Scientist: The target is the bifunctional adenosylcobalamin biosynthesis protein from Roseobacteraceae.

Its sequence is: MLPNLSLVLGGAASGKSLWAENHTLNSGLEPVYLATSRIFDDEIKIKINFHKKRRDHRWLNIEADAELQSALSQLQPTQAVLIDCATMWLTNQMMDEKDLQAAQADFLNAIRTCRAPVVVVSNEVGQGIVPDNAMARTFREAQGRLNIALADQADTVVLVTAGLPLVLKGTLA

The starting minibinder is: DKIEEVTEVWKVRGHTIVIKITFIFDDGYYTNATGTLTIYDKDGNIVKEVEKSTDELFDDLNDMLIFFAVSFRQTINDEIHQ

Folding the sequences together gives this model.
Amino acid sequence: MLPNLSLVLGGAASGKSLWAENHTLNSGLEPVYLATSRIFDDEIKIKINFHKKRRDHRWLNIEADAELQSALSQLQPTQAVLIDCATMWLTNQMMDEKDLQAAQADFLNAIRTCRAPVVVVSNEVGQGIVPDNAMARTFREAQGRLNIALADQADTVVLVTAGLPLVLKGTLA
Amino acid sequence: DKIEEVTEVWKVRGHTIVIKITFIFDDGYYTNATGTLTIYDKDGNIVKEVEKSTDELFDDLNDMLIFFAVSFRQTINDEIHQ
């Protein structure tokens, strides 16, 4: 049985997304995949794992590039939602020049009020995803704050490394 | 090996920011990634265009998208805040 909030952390090539997908699928609830990327589909060519995942018969696919409250508020307790990912959501907030502290509060509130169990994928800071420059430091600080706040709210926190889970908080059933 | 492509778009401060990433998807990994940043002003004119390639392997589409968005962020910031 999924807790109300699971946070799945990992670095580059860690297997975090696959682990989180399986964690969500193993719930026995209707799996909902929430993509946070802003891919422009006018030339069409989203064809790889992203497209195959969206065409996987097991998942209901929804998108919420910046306004998660609307997407999450429609979900039912019979569903489980995978948010892939909080780091891409944060990237969108920075690109839009949003107030990151206010945006973070809204993100956490949307998850708190969601009726479905939520699984959130997020990047562990300092594990090779973000290039090293001045803007990257600002991003890493914001990512770190978001991860701390998500972990505080989460019932279960898992770090995925080499495809294996390390439980940092809570339990795996 | 088939070259594949994704495009990210943001609108901010009257500009349209486009990052087009070409890559090869091979055995679960995104490889040979090249990102092209194009910034358009409010009239649709290109005011900046730069390219970056990386040897990084990504097993997650979002990680590749994030890498280029952050890699270009200083250039974007310099352009849209002129």
């Amino acid at each position: 049985m999924l807790p109300n909030l699971s946070l799945v952390l990992g670095g580059a090539a860690s297997g975090k997304s696959l682990w989180a997908e399986n964690h969500t699928l193993n719930s026995g609830l209707e799996p909902v995949y929430l993509a946070t990327s802003r891919i422009f589909d006018d030339e069409i060519k989203i064809k790889i794992n992203f497209h195959k995942k969206r065409r996987d018969h097991r998942w209901l696919n929804i998108e919420a590039d910046a306004e998660l409250q609307s997407a999450l508020s429609q979900l039912q307790p019979t569903q489980a939602v995978l948010i892939d990912c909080a780091t891409m959501w944060l990237t969108n907030q920075m690109m839009d020049e949003k107030d990151l502290q206010a945006a973070q509060a809204d993100f956490l509130n949307a998850i708190r009020t969601c009726r479905a169990p939520v699984v959130v994928v997020s990047n562990e800071v300092g594990q090779g995803i973000v290039p090293d420059n001045a803007m990257a430091r600002t991003f890493r600080e914001a990512q770190g704050r978001l991860n701390i706040a998500l972990a505080d709210q989460a019932d279960t926190v898992v770090l995925v490394t080499a495809g294996l889970p390390l439980v940092l908080k809570g339990t795996l059933a | 090996d088939k070259i594949e492509e994704v495009t990210e778009v943001w609108k901010v401060r009257g500009h349209t920011i486009v990052i087009k990433i070409t890559f090869i998807f091979d055995d679960g990994y995104y490889t040979n990634a090249t990102g092209t940043l194009t910034i358009y002003d409010k009239d649709g004119n290109i005011v900046k265009e730069v390219e970056k390639s990386t040897d990084e392997l990504f097993d997650d589409l979002n990680d590749m998208l994030i890498f280029f968005a952050v890699s270009f962020r200083q250039t974007i910031n310099d352009e849209i805040h002129q």

Colleague: All structures and binding outcomes here are computed, not measured.

Scientist: What happens in the first round, with Leu61Glu in the binder's helix?

Colleague: Leu61 only grazes target Ile39. The variant is predicted to bind far worse than the start, which stays as the reference, our best design so far. Glu61 makes faint contact with target His51 and finds no salt bridge, so the likely cost is a poorly compensated charge beside a nonpolar surface.

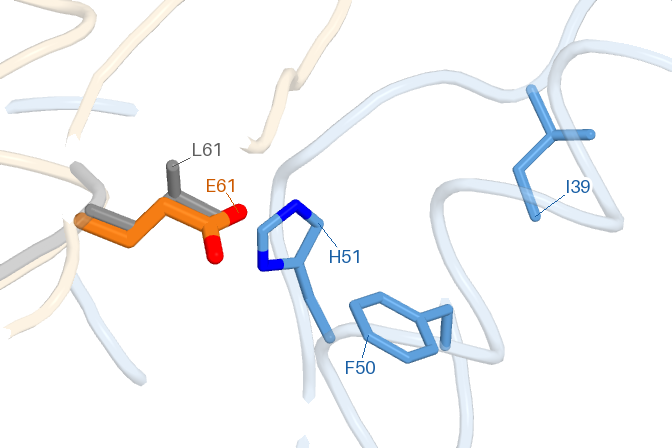
Binder Leu61Glu is shown with the old side chain gray, the new one orange, and target Ile39, Phe50 and His51 blue. Throughout, dashed lines are the polar contacts of just the one model drawn; some don't hold up in repeat predictions, and the text doesn't count them.

Scientist: What about Trp10Lys, on the binder's first strand?

Colleague: Trp10 lies against target Arg38 and Met95 and hydrogen-bonds to Asn92. This replacement is expected to reduce affinity sharply. Lysine gains a salt bridge to target Asp96, but gives up the ring's contacts and brings a positive charge near Arg38. The ion pair probably cannot repay those costs.

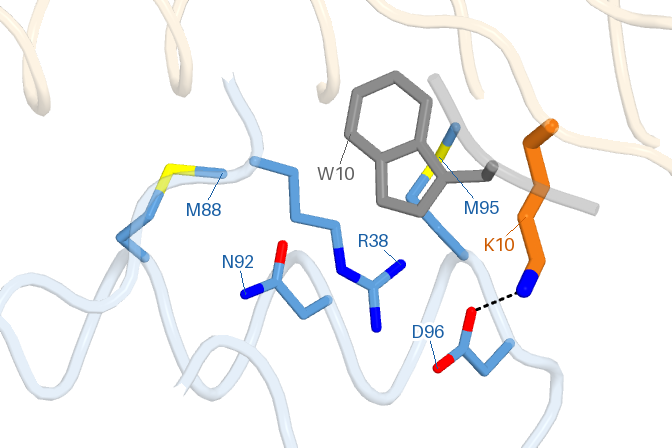
Binder Trp10Lys appears with target Arg38, Asn92, Met95 and Asp96.

Scientist: And Asn62Trp + Val70Met, both in the binder's helix?

Colleague: Asn62 hydrogen-bonds to the backbone and side chain of target Asp84 and touches Cys85 and Met88. Val70 meets target Pro131, Ala136 and Phe139. The pair is disfavored by the calculation. Trp62 keeps its predecessor's partners and adds target Tyr33, Ala35 and Ser37, while Met70 keeps only Phe139. Extra bulk may shift the helix, but either replacement could be responsible.

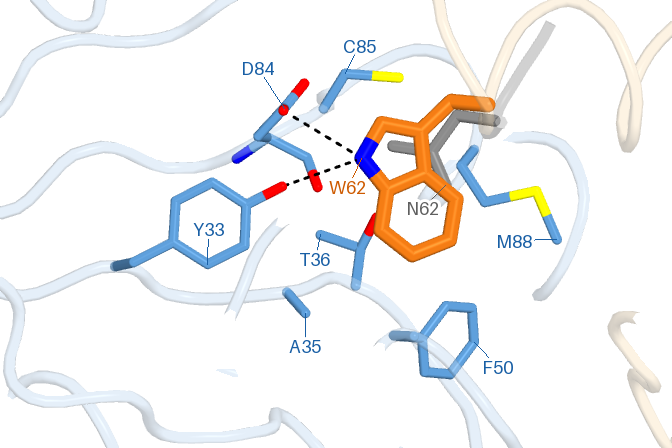
Binder Asn62Trp is drawn among target Tyr33, Ala35, Asp84, Cys85 and Met88.

Scientist: How does the binder fare with Phe25Asn + Asp60Ser?

Colleague: Phe25, on the second strand, has no consistent target partner. Asp60, in the loop before the helix, forms a salt bridge with target Lys16 and a hydrogen bond with Ser17, though it sits near the like-charged Asp84. By the model, this variant is less likely to bind. Ser60 just brushes Ser17. The lost polar contacts could matter, but so could removing an aromatic ring from the binder's fold.

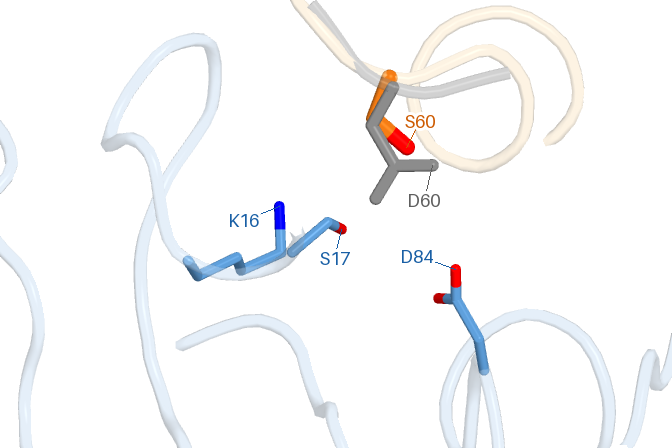
Binder Asp60Ser is shown beside target Lys16, Ser17 and Asp84.

Scientist: What does Lys2Glu do, in the binder's opening loop?

Colleague: Lys2 makes no lasting contact with the target. The replacement is expected to enhance affinity, and this design becomes the reference. Glu2 forms a salt bridge with target Lys47. Binder Val6 also gains contact with target Ile44 and Ile48, and binder Val9 makes a backbone hydrogen bond with target Arg38. Reversing the charge may help seat the first strand.

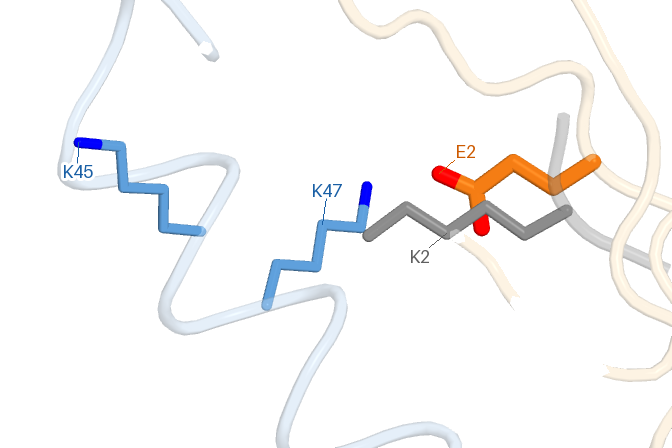
Binder Lys2Glu appears with target Lys45 and Lys47.

Scientist: With Glu2 in place, what about Val12His + Asp60Glu?

Colleague: Binder Val12, on the first strand, rests against target Asp96 and Glu97, while binder Asp60 engages target Lys16 and Ser17. Together the replacements are expected to hurt. His12 adds hydrogen bonds to both acidic residues, and Glu60 keeps its partners but approaches target Asp84. Repulsion there, or the cost of stripping water from histidine, might outweigh the added bonds.

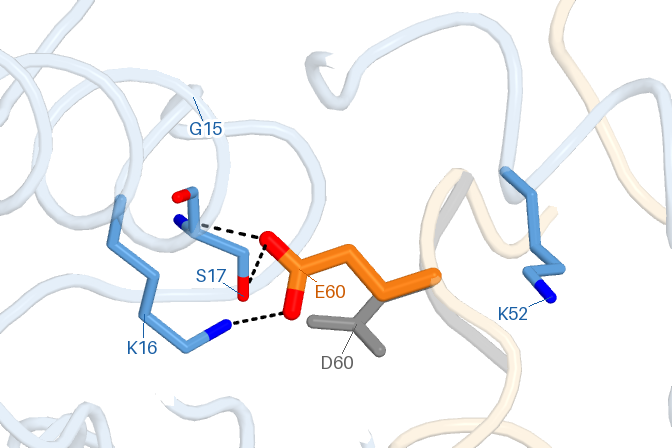
Binder Asp60Glu is drawn with target Gly15, Lys16 and Ser17.

Scientist: How does Trp10His compare?

Colleague: Binder Trp10 still contacts target Arg38, Asn92 and Met95. Predicted binding is about the same, so the reference stands. Histidine hydrogen-bonds to Arg38 and retains contact with Met95. A smaller ring with polar atoms apparently covers much of tryptophan's role, as lysine does not.

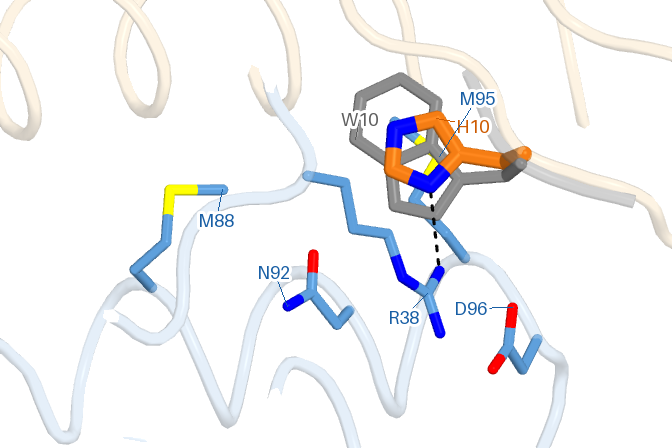
Binder Trp10His sits among target Arg38, Asn92 and Met95.

Scientist: And Glu8Asp + Asp63Asn?

Colleague: Glu8, on the binder's first strand, skims target Arg38 and Met88. Asp63, in its helix, forms a salt bridge with target Lys16 and a hydrogen bond with Asn123. The calculation strongly disfavors this pair. Asp8 remains peripheral, while Asn63 keeps the hydrogen bond but loses the salt bridge. The missing charge is a plausible cause, although the first strand also loses contacts and the effects aren't separated.

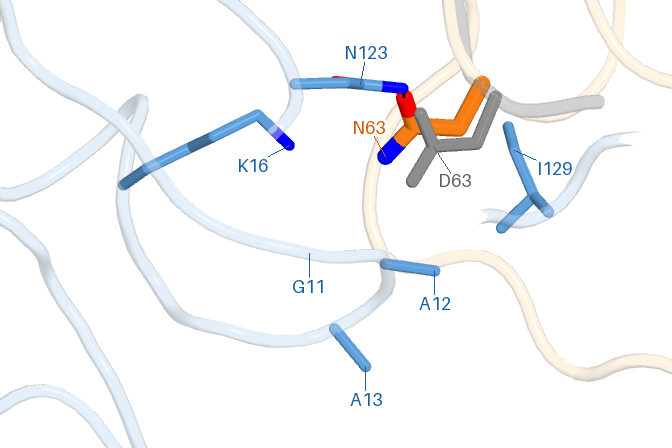
Binder Asp63Asn is shown near target Gly11, Lys16 and Asn123.

Scientist: What comes of Trp10Tyr + Thr75Ile?

Colleague: Binder Trp10 spans target Arg38, Asn92 and Met95, whereas Thr75, in the binder's helix, has no regular partner on the target. This design is predicted to bind better and becomes the reference. Tyr10 fits against those same residues and preserves the Asn92 hydrogen bond, while Ile75 stays off the interface. Some polar contacts elsewhere drop away. Tyrosine may fit more snugly, or isoleucine may steady the fold.

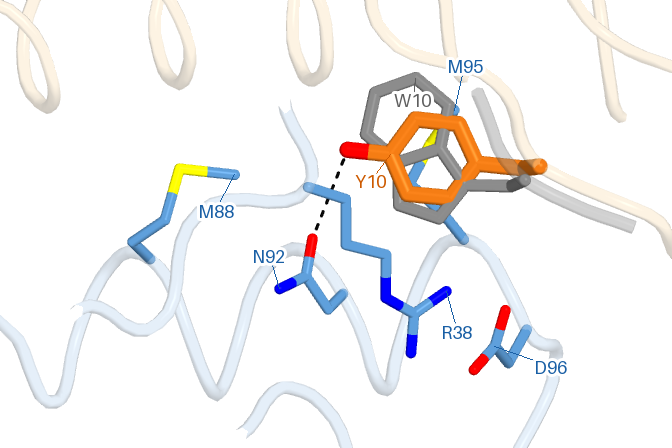
Binder Trp10Tyr appears with target Arg38, Asn92 and Met95.

Scientist: What about Phe25Tyr, on the binder's second strand?

Colleague: In this reference, Phe25 leans on target His51. Expected affinity hardly changes, and phenylalanine stays. Tyrosine makes the same contact, which suggests its hydroxyl has little to add.

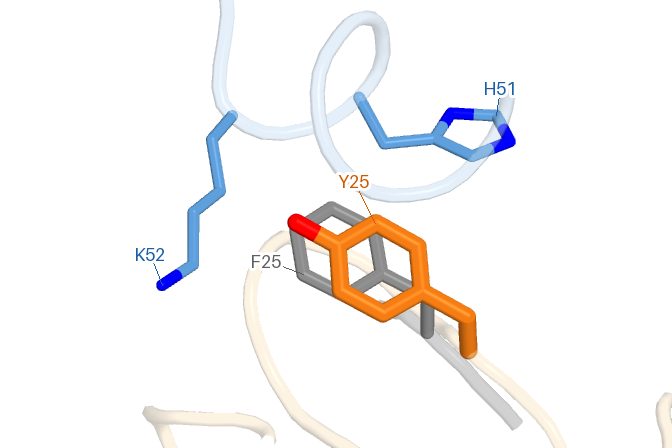
Binder Phe25Tyr is drawn beside target His51 and Lys52.

Scientist: And Asp63Tyr, in the binder's helix?

Colleague: Asp63 holds target Lys16 and Asn123. The model makes this variant much less likely to bind. It gives no reliable placement, so the new contacts are unknown. Presumably a large neutral ring is a poor substitute for a small carboxylate next to lysine.

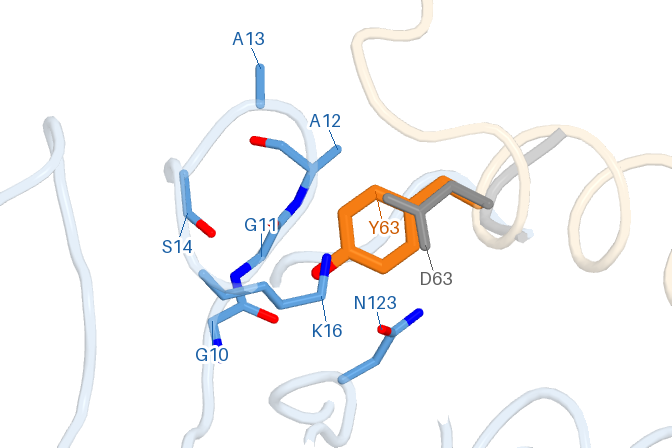
Binder Asp63Tyr, overlaid on the earlier design's pose, is shown with target Gly11, Lys16 and Asn123.

Scientist: How does the round with Glu8Met + Arg73Leu go?

Colleague: Binder Glu8 lightly contacts target Arg38 and Met88. Arg73, in the binder's helix, lies against target Met94 and Met135 and forms a salt bridge with Glu97. The pair is favored by the calculation, and both enter the reference. Met8 remains marginal, while Leu73 nestles against target Met94 and Met95. Binder Asp59 also regains a hydrogen bond to the backbone of target Gly15. Leucine plausibly suits the methionine-rich patch, though the gain can't be assigned to it alone.

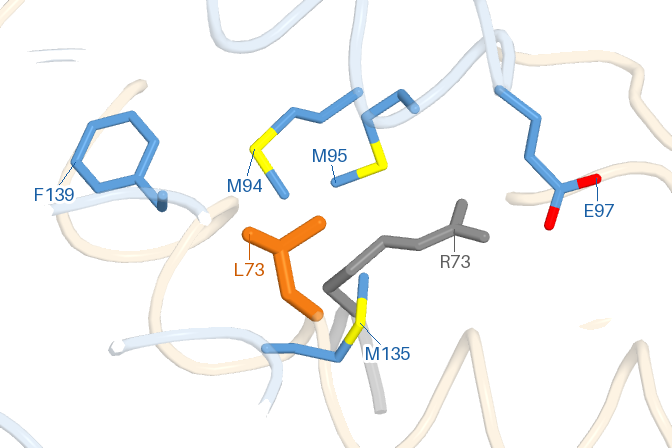
Binder Arg73Leu sits among target Met94, Met95, Glu97 and Met135.

Scientist: What about Tyr29Ile + Ile80Leu?

Colleague: Tyr29, on the binder's third strand, has no stable target contact, and Ile80, in its helix, scarcely reaches target Glu97. The calculation has no clear preference, so neither is kept. Both new side chains remain at most peripheral, which may explain it. The salt bridge from binder Glu2 to target Lys47 disappears without evident cost.

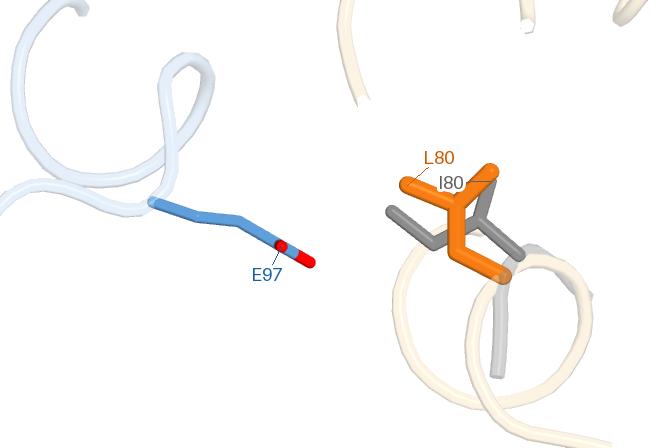
Binder Ile80Leu is shown with target Glu97.

Scientist: What does Asp60Gln do in the binder's loop?

Colleague: Here Asp60 pairs with target Lys16 and hydrogen-bonds to Ser17. The replacement is expected neither to help nor to hurt, and aspartate stays. Glutamine keeps the Ser17 bond without the salt bridge, so the charge at position 60 seems dispensable.

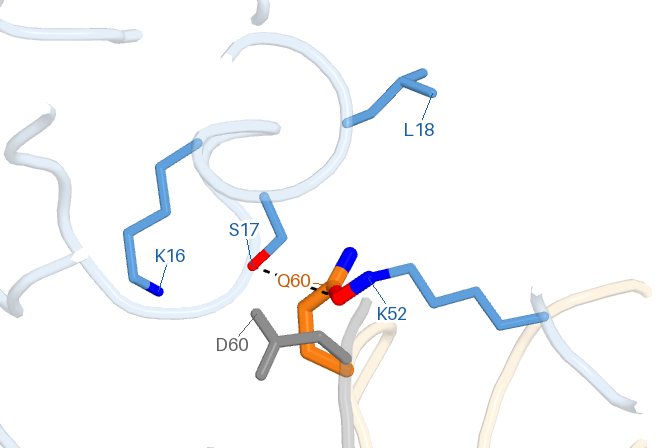
Binder Asp60Gln appears beside target Lys16, Ser17 and Leu18.

Scientist: And Val70Ile + Asn77Val, along the binder's helix?

Colleague: Val70 touches target Phe139, and Asn77 touches target Met135. The variant is predicted to bind about as well as the reference, which is retained. Both contacts survive, and Ile70 also reaches target Val130. Losses elsewhere, including binder Leu73's contact with target Met95, may offset that addition.

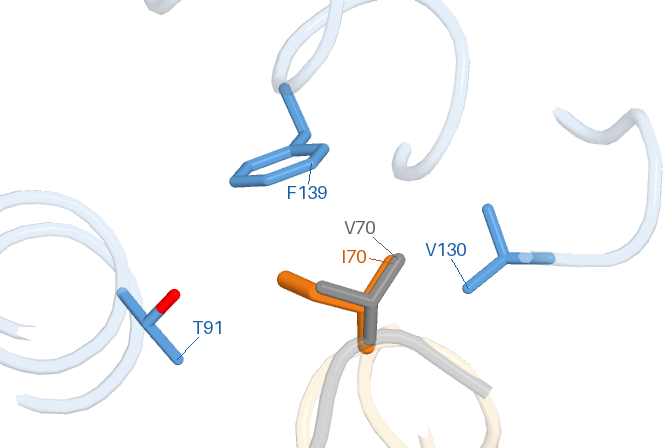
Binder Val70Ile is drawn with target Thr91, Val130 and Phe139.

Scientist: What happens with Asp63Tyr + Val70Phe?

Colleague: Binder Asp63 engages target Lys16 and Asn123, and binder Val70 meets target Phe139. This combination is expected to reduce affinity. Tyr63 lies along target Gly11 and Ala12 and hydrogen-bonds to Lys16 and the Gly11 backbone. Phe70 spreads across target Thr91, Met94, Val130 and Phe139. These contacts probably fail to make up for the lost salt bridge and the hydrogen bonds lost by binder Asp59 and Asp60.

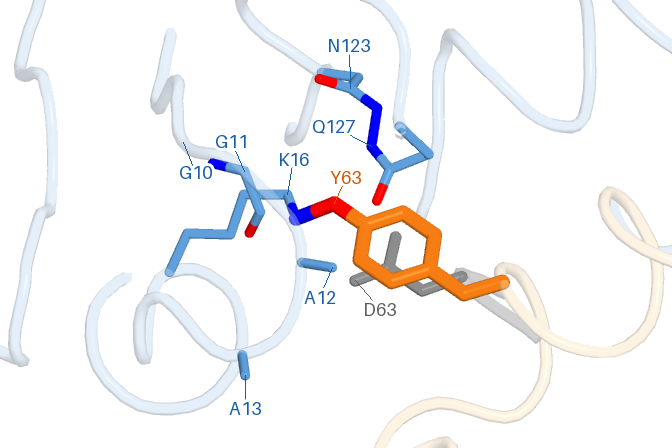
Binder Asp63Tyr is shown among target Gly11, Ala12, Lys16 and Asn123.

Scientist: And Asp60Ser + Asn77His?

Colleague: Binder Asp60 contacts target Lys16 and Ser17, while binder Asn77 rests on target Met135. By the model, binding is about equally likely, so the reference holds. Ser60 only grazes Ser17, and His77 keeps the Met135 contact. Tolerance of serine here hints that Phe25Asn contributes to the earlier loss, although the backgrounds and accompanying replacements differ.

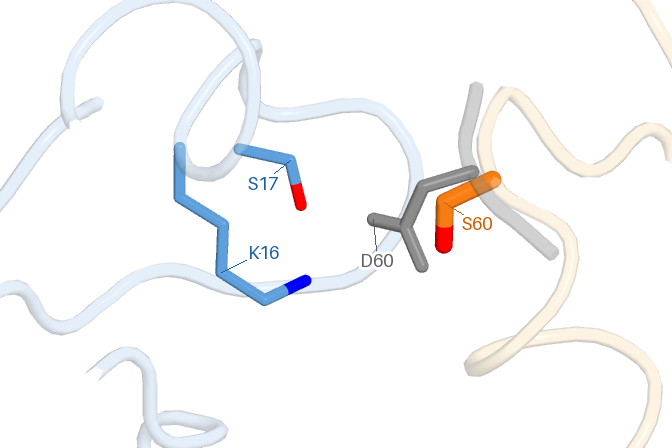
Binder Asp60Ser appears with target Lys16 and Ser17.

Scientist: Which design comes out best overall?

Colleague: The one carrying Lys2Glu + Glu8Met + Trp10Tyr + Arg73Leu + Thr75Ile. It is predicted to bind far better than the start, and its interface is modelled with confidence.

Its sequence is: DEIEEVTMVYKVRGHTIVIKITFIFDDGYYTNATGTLTIYDKDGNIVKEVEKSTDELFDDLNDMLIFFAVSFLQIINDEIHQ

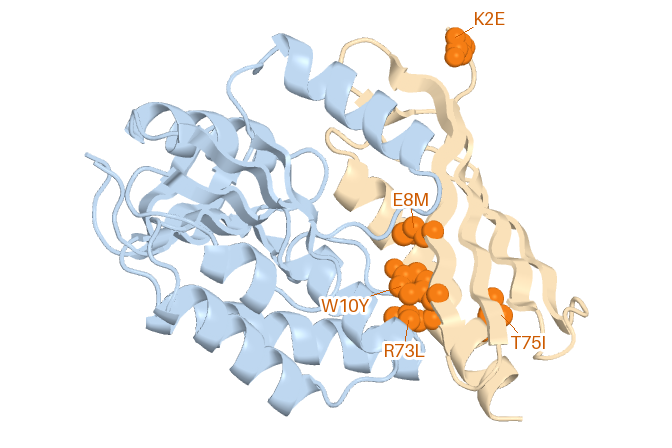
The whole final complex shows the target in pale blue and the binder in pale orange, with side chains that differ from the start as orange spheres.

Scientist: So what does this target want from a binder?

Colleague: The predictions favor aspartate at binder position 63, facing target Lys16 and Asn123, and a ring that can hydrogen-bond at position 10, beside target Arg38, Asn92 and Met95. They prefer glutamate to lysine at position 2, near target Lys47, though that salt bridge comes and goes.

In the favored design, binder Thr7 pairs its backbone with target Phe40, and binder Asn62 hydrogen-bonds to target Asp84. The helix presents nonpolar side chains at 61, 65, 66, 70, 73 and 76 to a target surface including Ile48, Met88, Met94, Met95 and Phe139. Binder positions 60, 77 and 80 appear more permissive.

The predictions argue against glutamate at binder position 61, lysine at 10 and giving up the small acid at 63. Bulky replacements at 62 and 70 also deserve caution, although they appear only in pairs: those designs gain contacts yet are predicted to bind worse.